# Editing a minibinder against a retroviral aspartyl protease

The target is a retroviral aspartyl protease from Chloroflexota, possibly a single domain of it: MGEVVATLGIWAADGSRIENINMRVDTGASFSQLPGKTLRDLGWIPTLPRLRADLVDGTQTTVEVGEVRVRYGEESLTRLFVFGEEDCPKLLGSDTLQGLRLGVDPVNHVLIDIPTHR

The starting minibinder has 91 residues: DRHDEIIRRRREQLPAAAEAMAAAVKREFGGDEEPQISMTAERDGDLVVIRLRFRKRKVQLNLTLEINIGFPFLLALGILLHFIIQYLKKQ

The two are predicted to dock like this:
């Protein structure tokens, strides 16, 4: 399946503006992810939960998670985001897609609306 | 001995959660290999500390997740799963 890219609006935490960011749709990612610097520059502060990972190669890393308000079309909502490293992939994950009632069209490689009724 | 019992009473094993996490990883990657996952939870004041050990082939991860007492447990599991899946995709 070809890569699906979508533009997601990321609200500044104070509500003053929206930053439109191109993101890779990844239905295998539970949560959306953006570089932590990008989210912090918009005023989002990751508090808890905090994740620390100790890898077998001796690498230790801390991953921060926090709430971020997003917009797609006329819809806005708050979802958990992973505050990734500066060079992390920009992922639009399944939690955000489900909250926005969006699915993936595998033929045309685009997002489509899913009806909100039954 | 009782000293060991006191230590164990402060740390709760989470075998059902570990089993669910292993199944989710197996479904995501479509392989026949069973990942080995163990999980514990421990309360530290107003925080809950969840520890997860993951092993699959040559990959090993030790994850420590700190959450507030009231944080939804299923979301905490989702955060751990997200990291594991993203890490495995990079391998």
């Amino acid at each position: 399946m070809g890569e699906v890219v979508a533009t997601l609006g990321i609200w500044a935490a104070d509500g003053s503006r929206i930053e439109n960011i191109n993101m890779r749709v990844d239905t295998g990612a539970s949560f959306s992810q953006l570089p932590g610097k990008t989210l912090r520059d918009l005023g989002w502060i990751p508090t808890l939960p905090r994740l620390r990972a100790d890898l077998v190669d001796g690498t230790q890393t801390t991953v921060e998670v926090g709430e971020v308000r997003v917009r797609y079309g006329e819809e806005s909502l708050t979802r958990l985001f992973v505050f990734g490293e500066e060079d992390c992939p920009k992922l639009l994950g399944s939690d955000t897609l489900q909250g926005l009632r969006l699915g993936v069209d595998p033929v045309n490689h685009v997002l489509i609306d899913i009806p909100t009724h039954r | 001995d009782r000293h060991d019992e006191i230590i164990r009473r402060r740390r709760e094993q989470l075998p059902a959660a570990a089993e669910a996490m292993a199944a989710a990883v197996k479904r995501e990657f479509g392989g026949d290999e069973e990942p080995q996952i163990s999980m514990t939870a421990e309360r530290d004041g107003d925080l809950v500390v969840i520890r997860l050990r993951f092993r699959k082939r040559k990959v090993q991860l030790n994850l420590t997740l700190e959450i507030n007492i009231g944080f939804p447990f299923l979301l905490a599991l989702g955060i751990l799963l997200h990291f594991i899946i993203q890490y495995l995709k990079k391998q």

The binder's third strand pairs with the target's backbone at R50, R52 and D54. Its second helix covers a hydrophobic patch, including target F31, P49, L51 and A53, and reaches target D26. All structures and binding changes here are computed predictions, unconfirmed by measurement.

Each design edits the binder's parent sequence, meaning the best one so far.

## The paired strand and the helix face

Does L to K at position 63 impair binding?

Result: Yes, predicted binding is badly impaired. The leucine, on the paired strand, rests against target A53. With lysine, no reliable bound arrangement emerges, probably because this nonpolar spot accommodates a charge poorly.

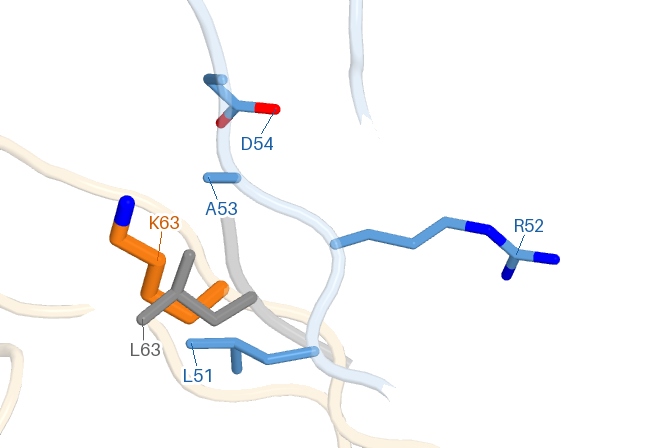
L to K at position 63 near target A53, with the old side chain gray, the new one orange and target residues blue. The close-ups each come from a single predicted structure, whose polar contacts are dashed; the text goes by what most predictions agree on, which may be fewer bonds.

Would a design with F to Q at position 83 bind better or worse than the parent sequence?

Result: Worse; predicted binding drops. Phenylalanine reaches from the helix to target L51, A53 and V63. Glutamine loses A53, and its polar amide is probably a poor match for the greasy neighbours that remain.

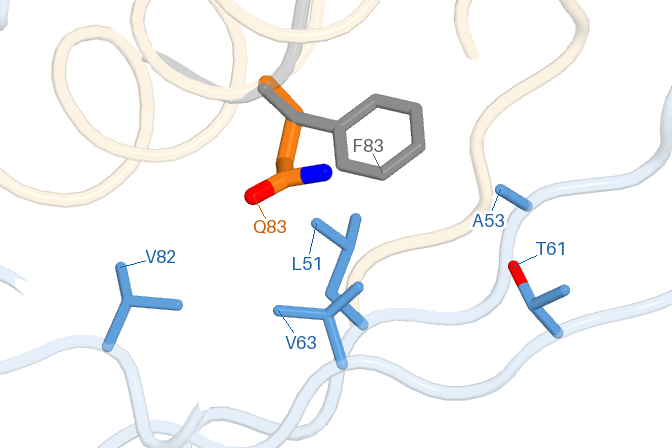
F to Q at position 83, with target L51, A53 and V63.

Would H to I at position 82 count as an affinity-maturing edit?

Result: No, it sharply erodes predicted affinity. Histidine lies against target F31 and V82 and hydrogen-bonds to the F31 backbone. The isoleucine design cannot be placed with confidence, suggesting that a branched hydrocarbon cannot replace this flat, polar ring.

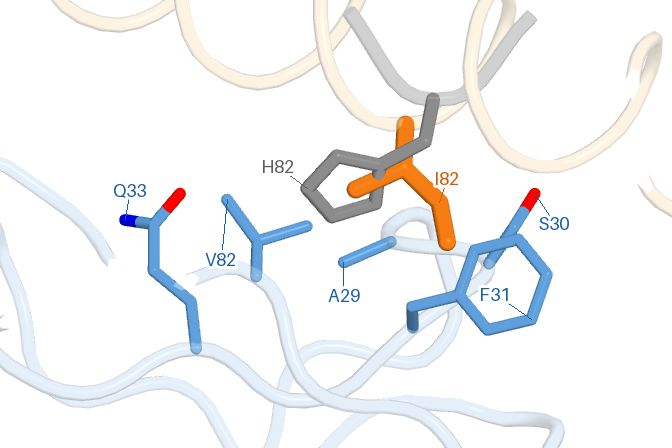
H to I at position 82, overlaid on the parent's pose beside target F31 and V82.

Does Q to Y at position 86 lose or gain affinity?

Result: It loses predicted affinity. Glutamine grazes target D26, G28, A29 and L91, while tyrosine only brushes Q33. Nearby contacts shift: target A53 passes from binder F83 to Y87, and binder I79 loses target V65. The bulky ring may disturb how the helix sits.

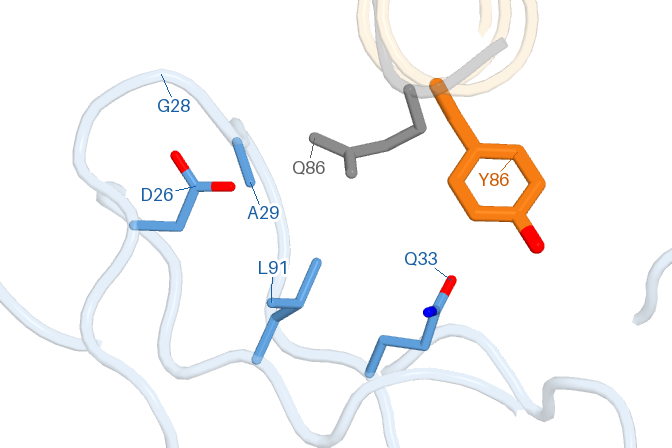
Q to Y at position 86, with target D26, Q33 and L91.

How does Q to N at position 86 affect recognition of the target?

Result: Predicted recognition looks essentially the same. The shorter asparagine makes no lasting target contact. Binder H82 also loses its hydrogen bond and binder K89 its salt bridge, so the contacts do not explain the level outcome. The parent sequence keeps glutamine.

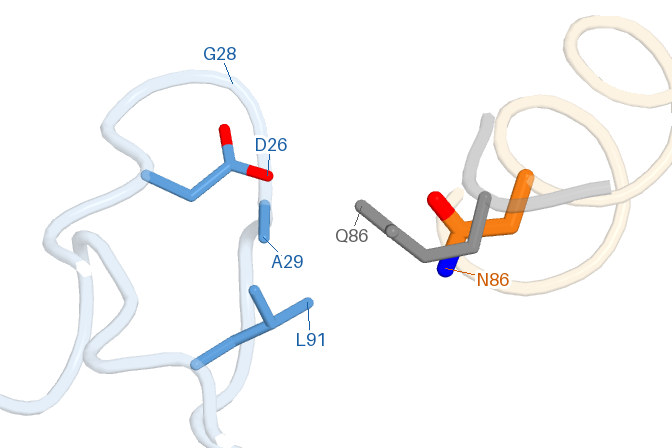
Q to N at position 86, with target D26, G28, A29 and L91.

## The strand beside the target's proline loop

Were the binder to carry I to F at position 67, how would it fare?

Result: Likely better than the parent sequence, by prediction. Both side chains lean on target P49, so the partner is unchanged. An aromatic face often stacks well against a proline ring, which may explain the gain. The edit is carried forward.

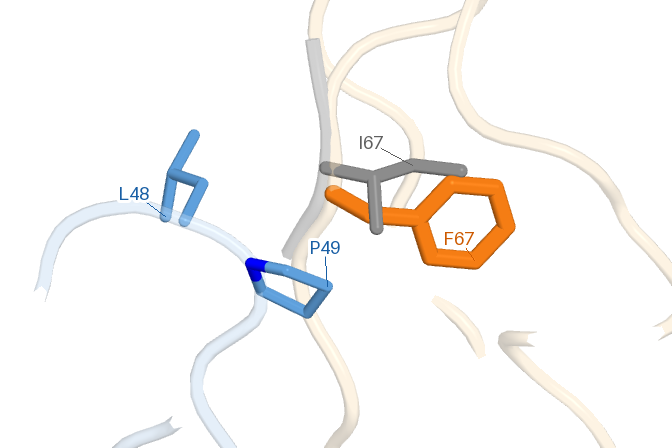
I to F at position 67, with target L48 and P49.

Does E to D at position 66 impair binding?

Result: No; predicted binding is left intact. The backbone hydrogen bond to target R50 survives, while the salt bridge moves from R50 to R52. With arginines close together on the target, either acid seems able to find a partner. Glutamate stays in the parent sequence.

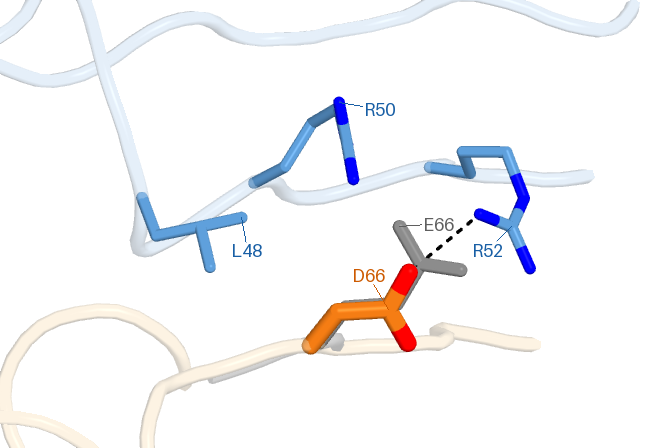
E to D at position 66, with target R50 and R52.

## The helix end and the strand backbone

Does a design with K to R at position 89 bind better or worse?

Result: Better; predicted binding improves. Both residues form a salt bridge from the end of the helix to target D26. Arginine's broad guanidinium group may meet the carboxylate with better geometry. R89 joins F67 in the parent sequence.

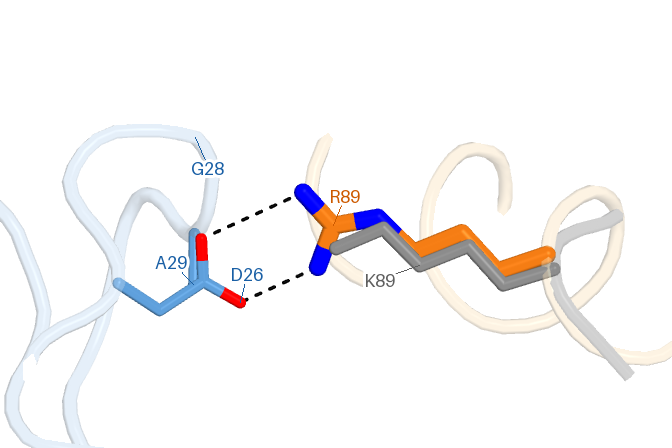
K to R at position 89, with target D26, G28 and A29.

Would L to P at position 65 mature affinity?

Result: No, predicted affinity erodes severely. Leucine sits against target L51, whereas the proline design has no dependable placement. Proline lacks a backbone NH and restricts the chain's shape, so it probably distorts the paired strand as well as removing the leucine's contact.

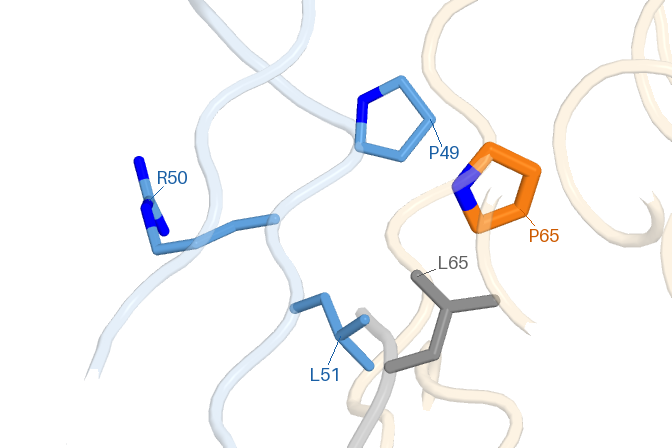
L to P at position 65, overlaid on the parent's pose beside target P49, R50 and L51.

Is affinity gained or lost with R to Q at position 89?

Result: A great deal of predicted affinity is lost. The salt bridge to target D26 disappears, and glutamine finds no stable partner. Polarity without positive charge appears to be insufficient here.

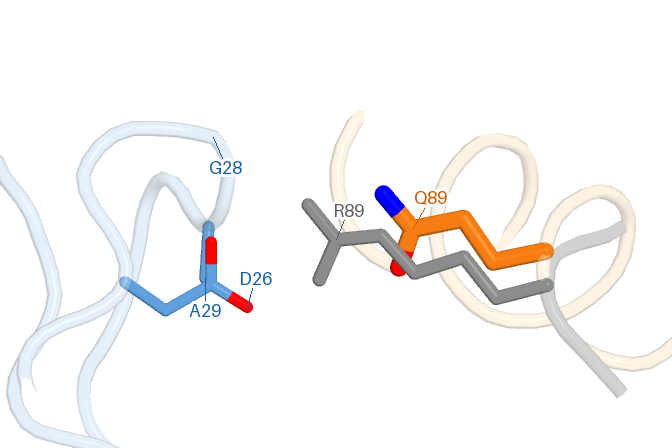
R to Q at position 89, with target D26, G28 and A29.

What does R to E at position 89 do to recognition?

Result: Predicted recognition suffers greatly. Glutamate gives up the salt bridge and holds no lasting contact, plausibly because target D26 repels another acid. Further along the helix, binder H82 loses its hydrogen bond to the target's F31 backbone.

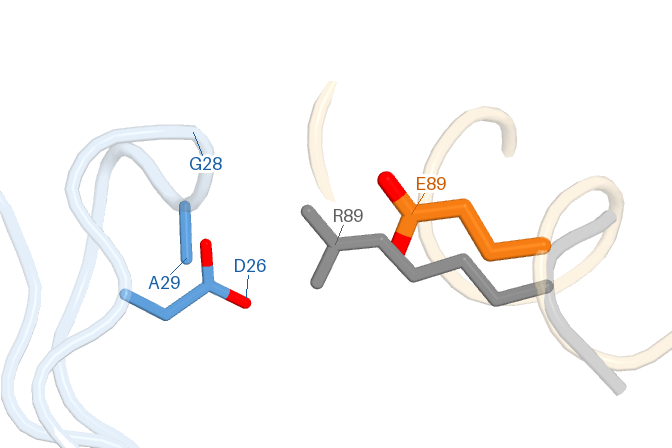
R to E at position 89, with target D26, G28 and A29.

## Along the helix and across the hydrophobic patch

How would the current parent sequence fare with Q to N at position 86?

Result: Likely far worse, according to the prediction. Glutamine's light contacts with target D26, A29, Q33 and L91 shrink to Q33 alone, and binder H82 loses its bond to the target backbone. The same edit is neutral before binder F67 and R89 arrive, despite losing that bond there too. Sequence context seems to matter, though the contacts do not show why.

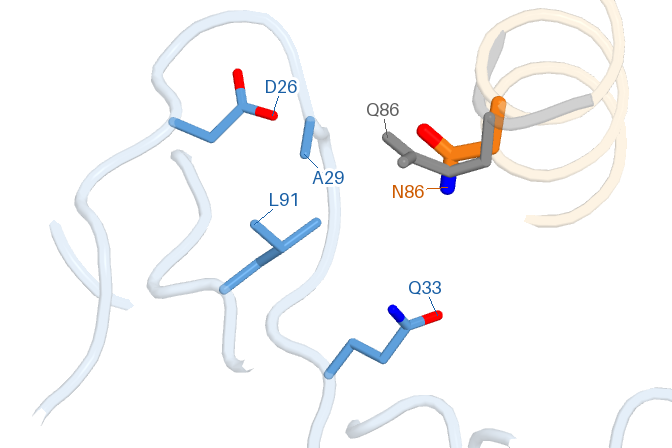
Q to N at position 86, with target D26, A29, Q33 and L91.

Does I to F at position 79 impair binding?

Result: Yes, predicted binding is impaired. Isoleucine nestles among target F31, P49, L51, V65 and L80, but phenylalanine keeps only P49 and V65. Both are hydrophobic, so the rigid ring is probably the poorer shape for this hollow.

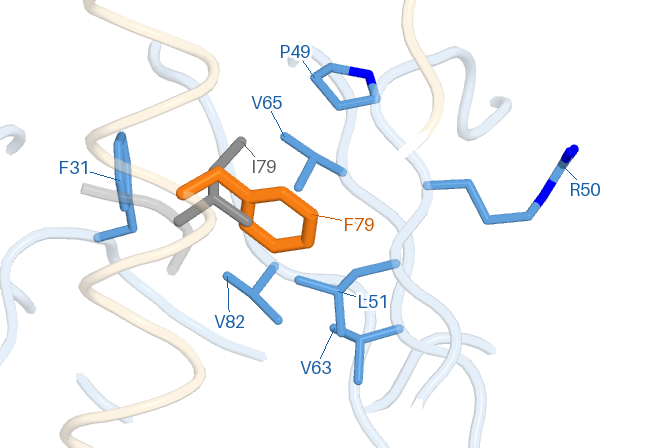
I to F at position 79, with target F31, P49, L51 and V65.

On this parent sequence, does Q to Y at position 86 bind better or worse?

Result: Worse; predicted binding drops again. Tyrosine trades glutamine's spread of light contacts for a glancing one with target Q33. Binder F83 once more leaves target A53 and picks up V82, while binder I79 loses target L80. The recurring shift supports the idea that a large ring unsettles the helix.

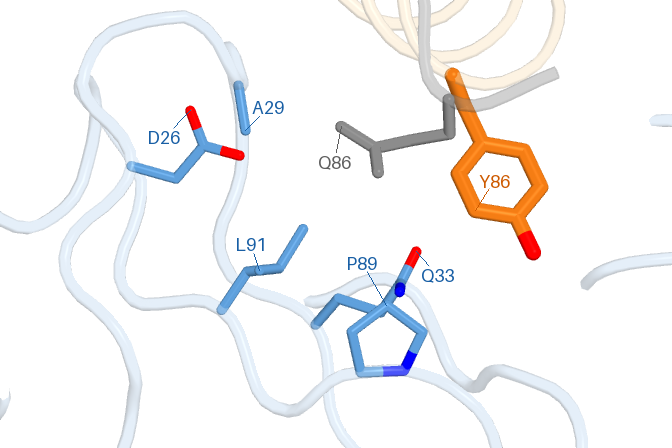
Q to Y at position 86, with target D26, Q33, P89 and L91.

Is L to H at position 63 an affinity-maturing edit?

Result: No, it strongly erodes predicted affinity. Histidine keeps leucine's contact with target A53 and adds L51, but binder F83 loses A53 and binder I79 loses target L80. Together with the lysine design, this suggests that polar side chains fit poorly where strand and helix meet the patch.

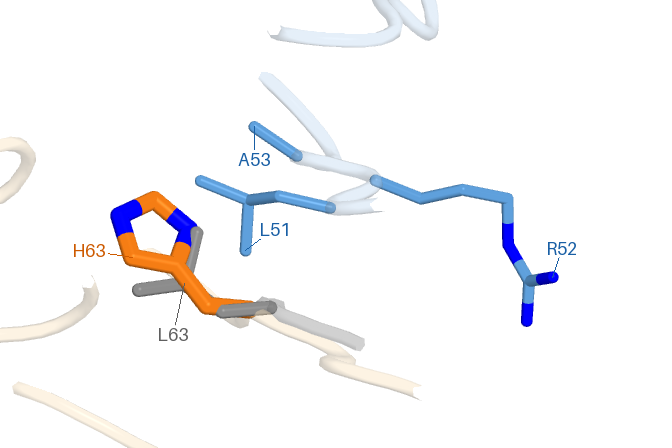
L to H at position 63, with target L51, R52 and A53.

## The patch and its edges

Does the binder lose or gain affinity with L to Y at position 75?

Result: It gains predicted affinity. Leucine contacts target F31. Tyrosine keeps that contact and also reaches target D95, lying against it and forming a hydrogen bond. A ring tipped with a hydroxyl seems well suited to this border between nonpolar and charged surface. Y75 is carried forward with F67 and R89.

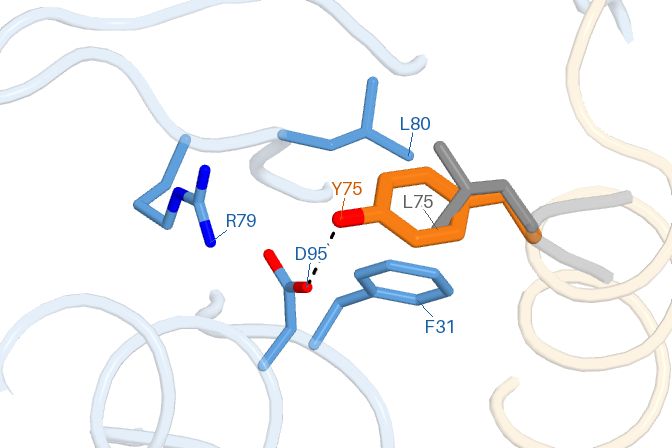
L to Y at position 75, with target F31 and D95.

How does recognition respond to F to L at position 83?

Result: Predicted recognition suffers badly. Phenylalanine now spans target L51, A53, T61 and V63, while leucine reaches only L51 and V63. Binder Y75 also lets go of target D95, and binder I79 of target P49. Since glutamine and leucine both lose A53, the ring's reach probably matters beyond hydrophobicity alone.

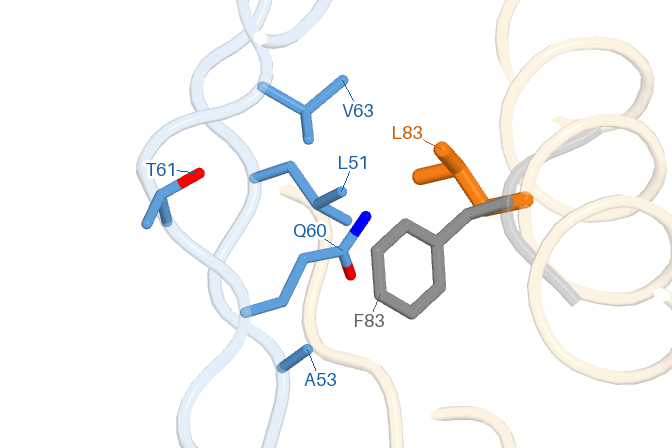
F to L at position 83, with target L51, A53, T61 and V63.

Were the binder to carry N to W at position 68, how would it compare?

Result: It is expected to do worse than the parent sequence. Tryptophan turns asparagine's faint touch on target L48 into a full contact, and binder T64 gains packing against target R52. However, binder L65 loses target P49, and binder Y75 no longer rests against target D95. Making room for the large ring may cost more than it earns.

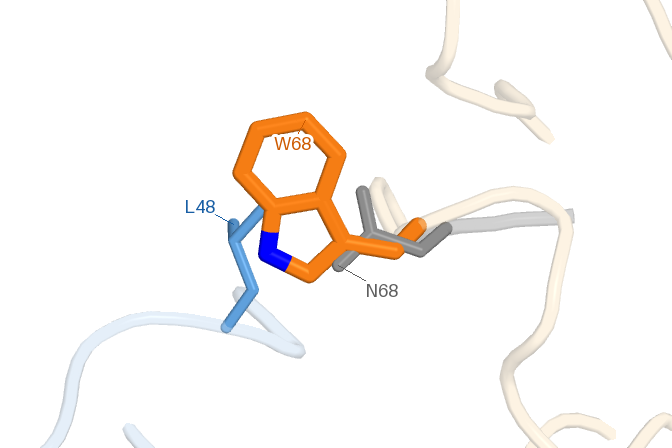
N to W at position 68, with target L48.

Does R to K at position 89 impair binding?

Result: Yes, binding is predicted to weaken. Lysine retains the salt bridge to target D26, but packing is lost between binder L65 and target P49, and between binder Y75 and target D95. This agrees with the earlier gain from arginine and suggests that the shape of the charged group counts too.

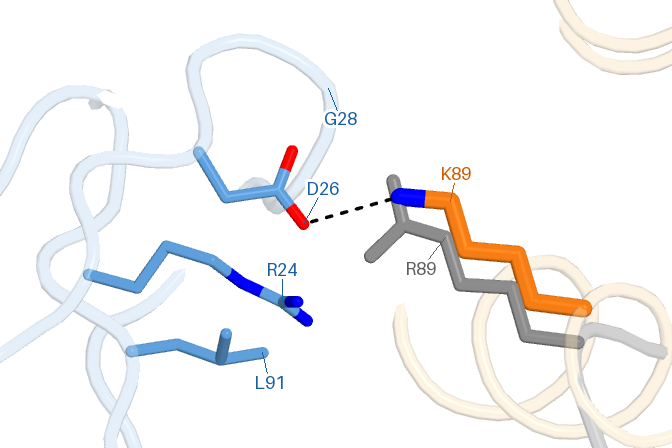
R to K at position 89, with target R24, D26, G28 and L91.

## The whole interface

The best design overall carries I to F at position 67, L to Y at position 75 and K to R at position 89: DRHDEIIRRRREQLPAAAEAMAAAVKREFGGDEEPQISMTAERDGDLVVIRLRFRKRKVQLNLTLEFNIGFPFLYALGILLHFIIQYLRKQ

It is predicted to bind far better than the starting design, and its interface is modelled with confidence.

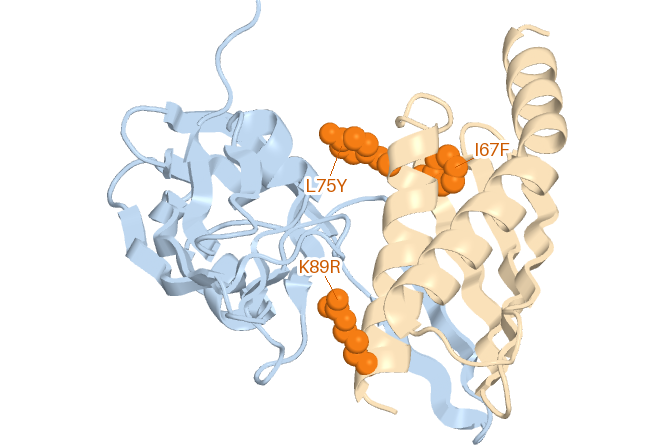
The final complex, with the target pale blue, the binder pale orange and the side chains that differ from the start as orange spheres.

The predictions favor a regular strand whose positions 62, 64 and 66 pair with the backbone of target D54, R52 and R50. Along it, they prefer leucines at 63 and 65 against target A53 and L51, and an aromatic ring at 67 against target P49. Either acidic residue serves at 66.

On the helix, they favor tyrosine at 75 to link target F31 and D95, isoleucine at 79, histidine at 82 and phenylalanine at 83 across the hydrophobic patch. In the final model, binder H82 hydrogen-bonds to target Q33 instead of F31. Glutamine is the safest residue tried at 86, despite its light contacts. Position 89 calls for a positive charge facing target D26, preferably arginine.

The predictions argue against proline within the paired strand, polar residues at 63, smaller side chains at 83, and neutral or acidic ones at 89. They also disfavor the larger rings tried at 68, 79 and 86: in these designs, an added aromatic helps only where the existing contacts stay in place.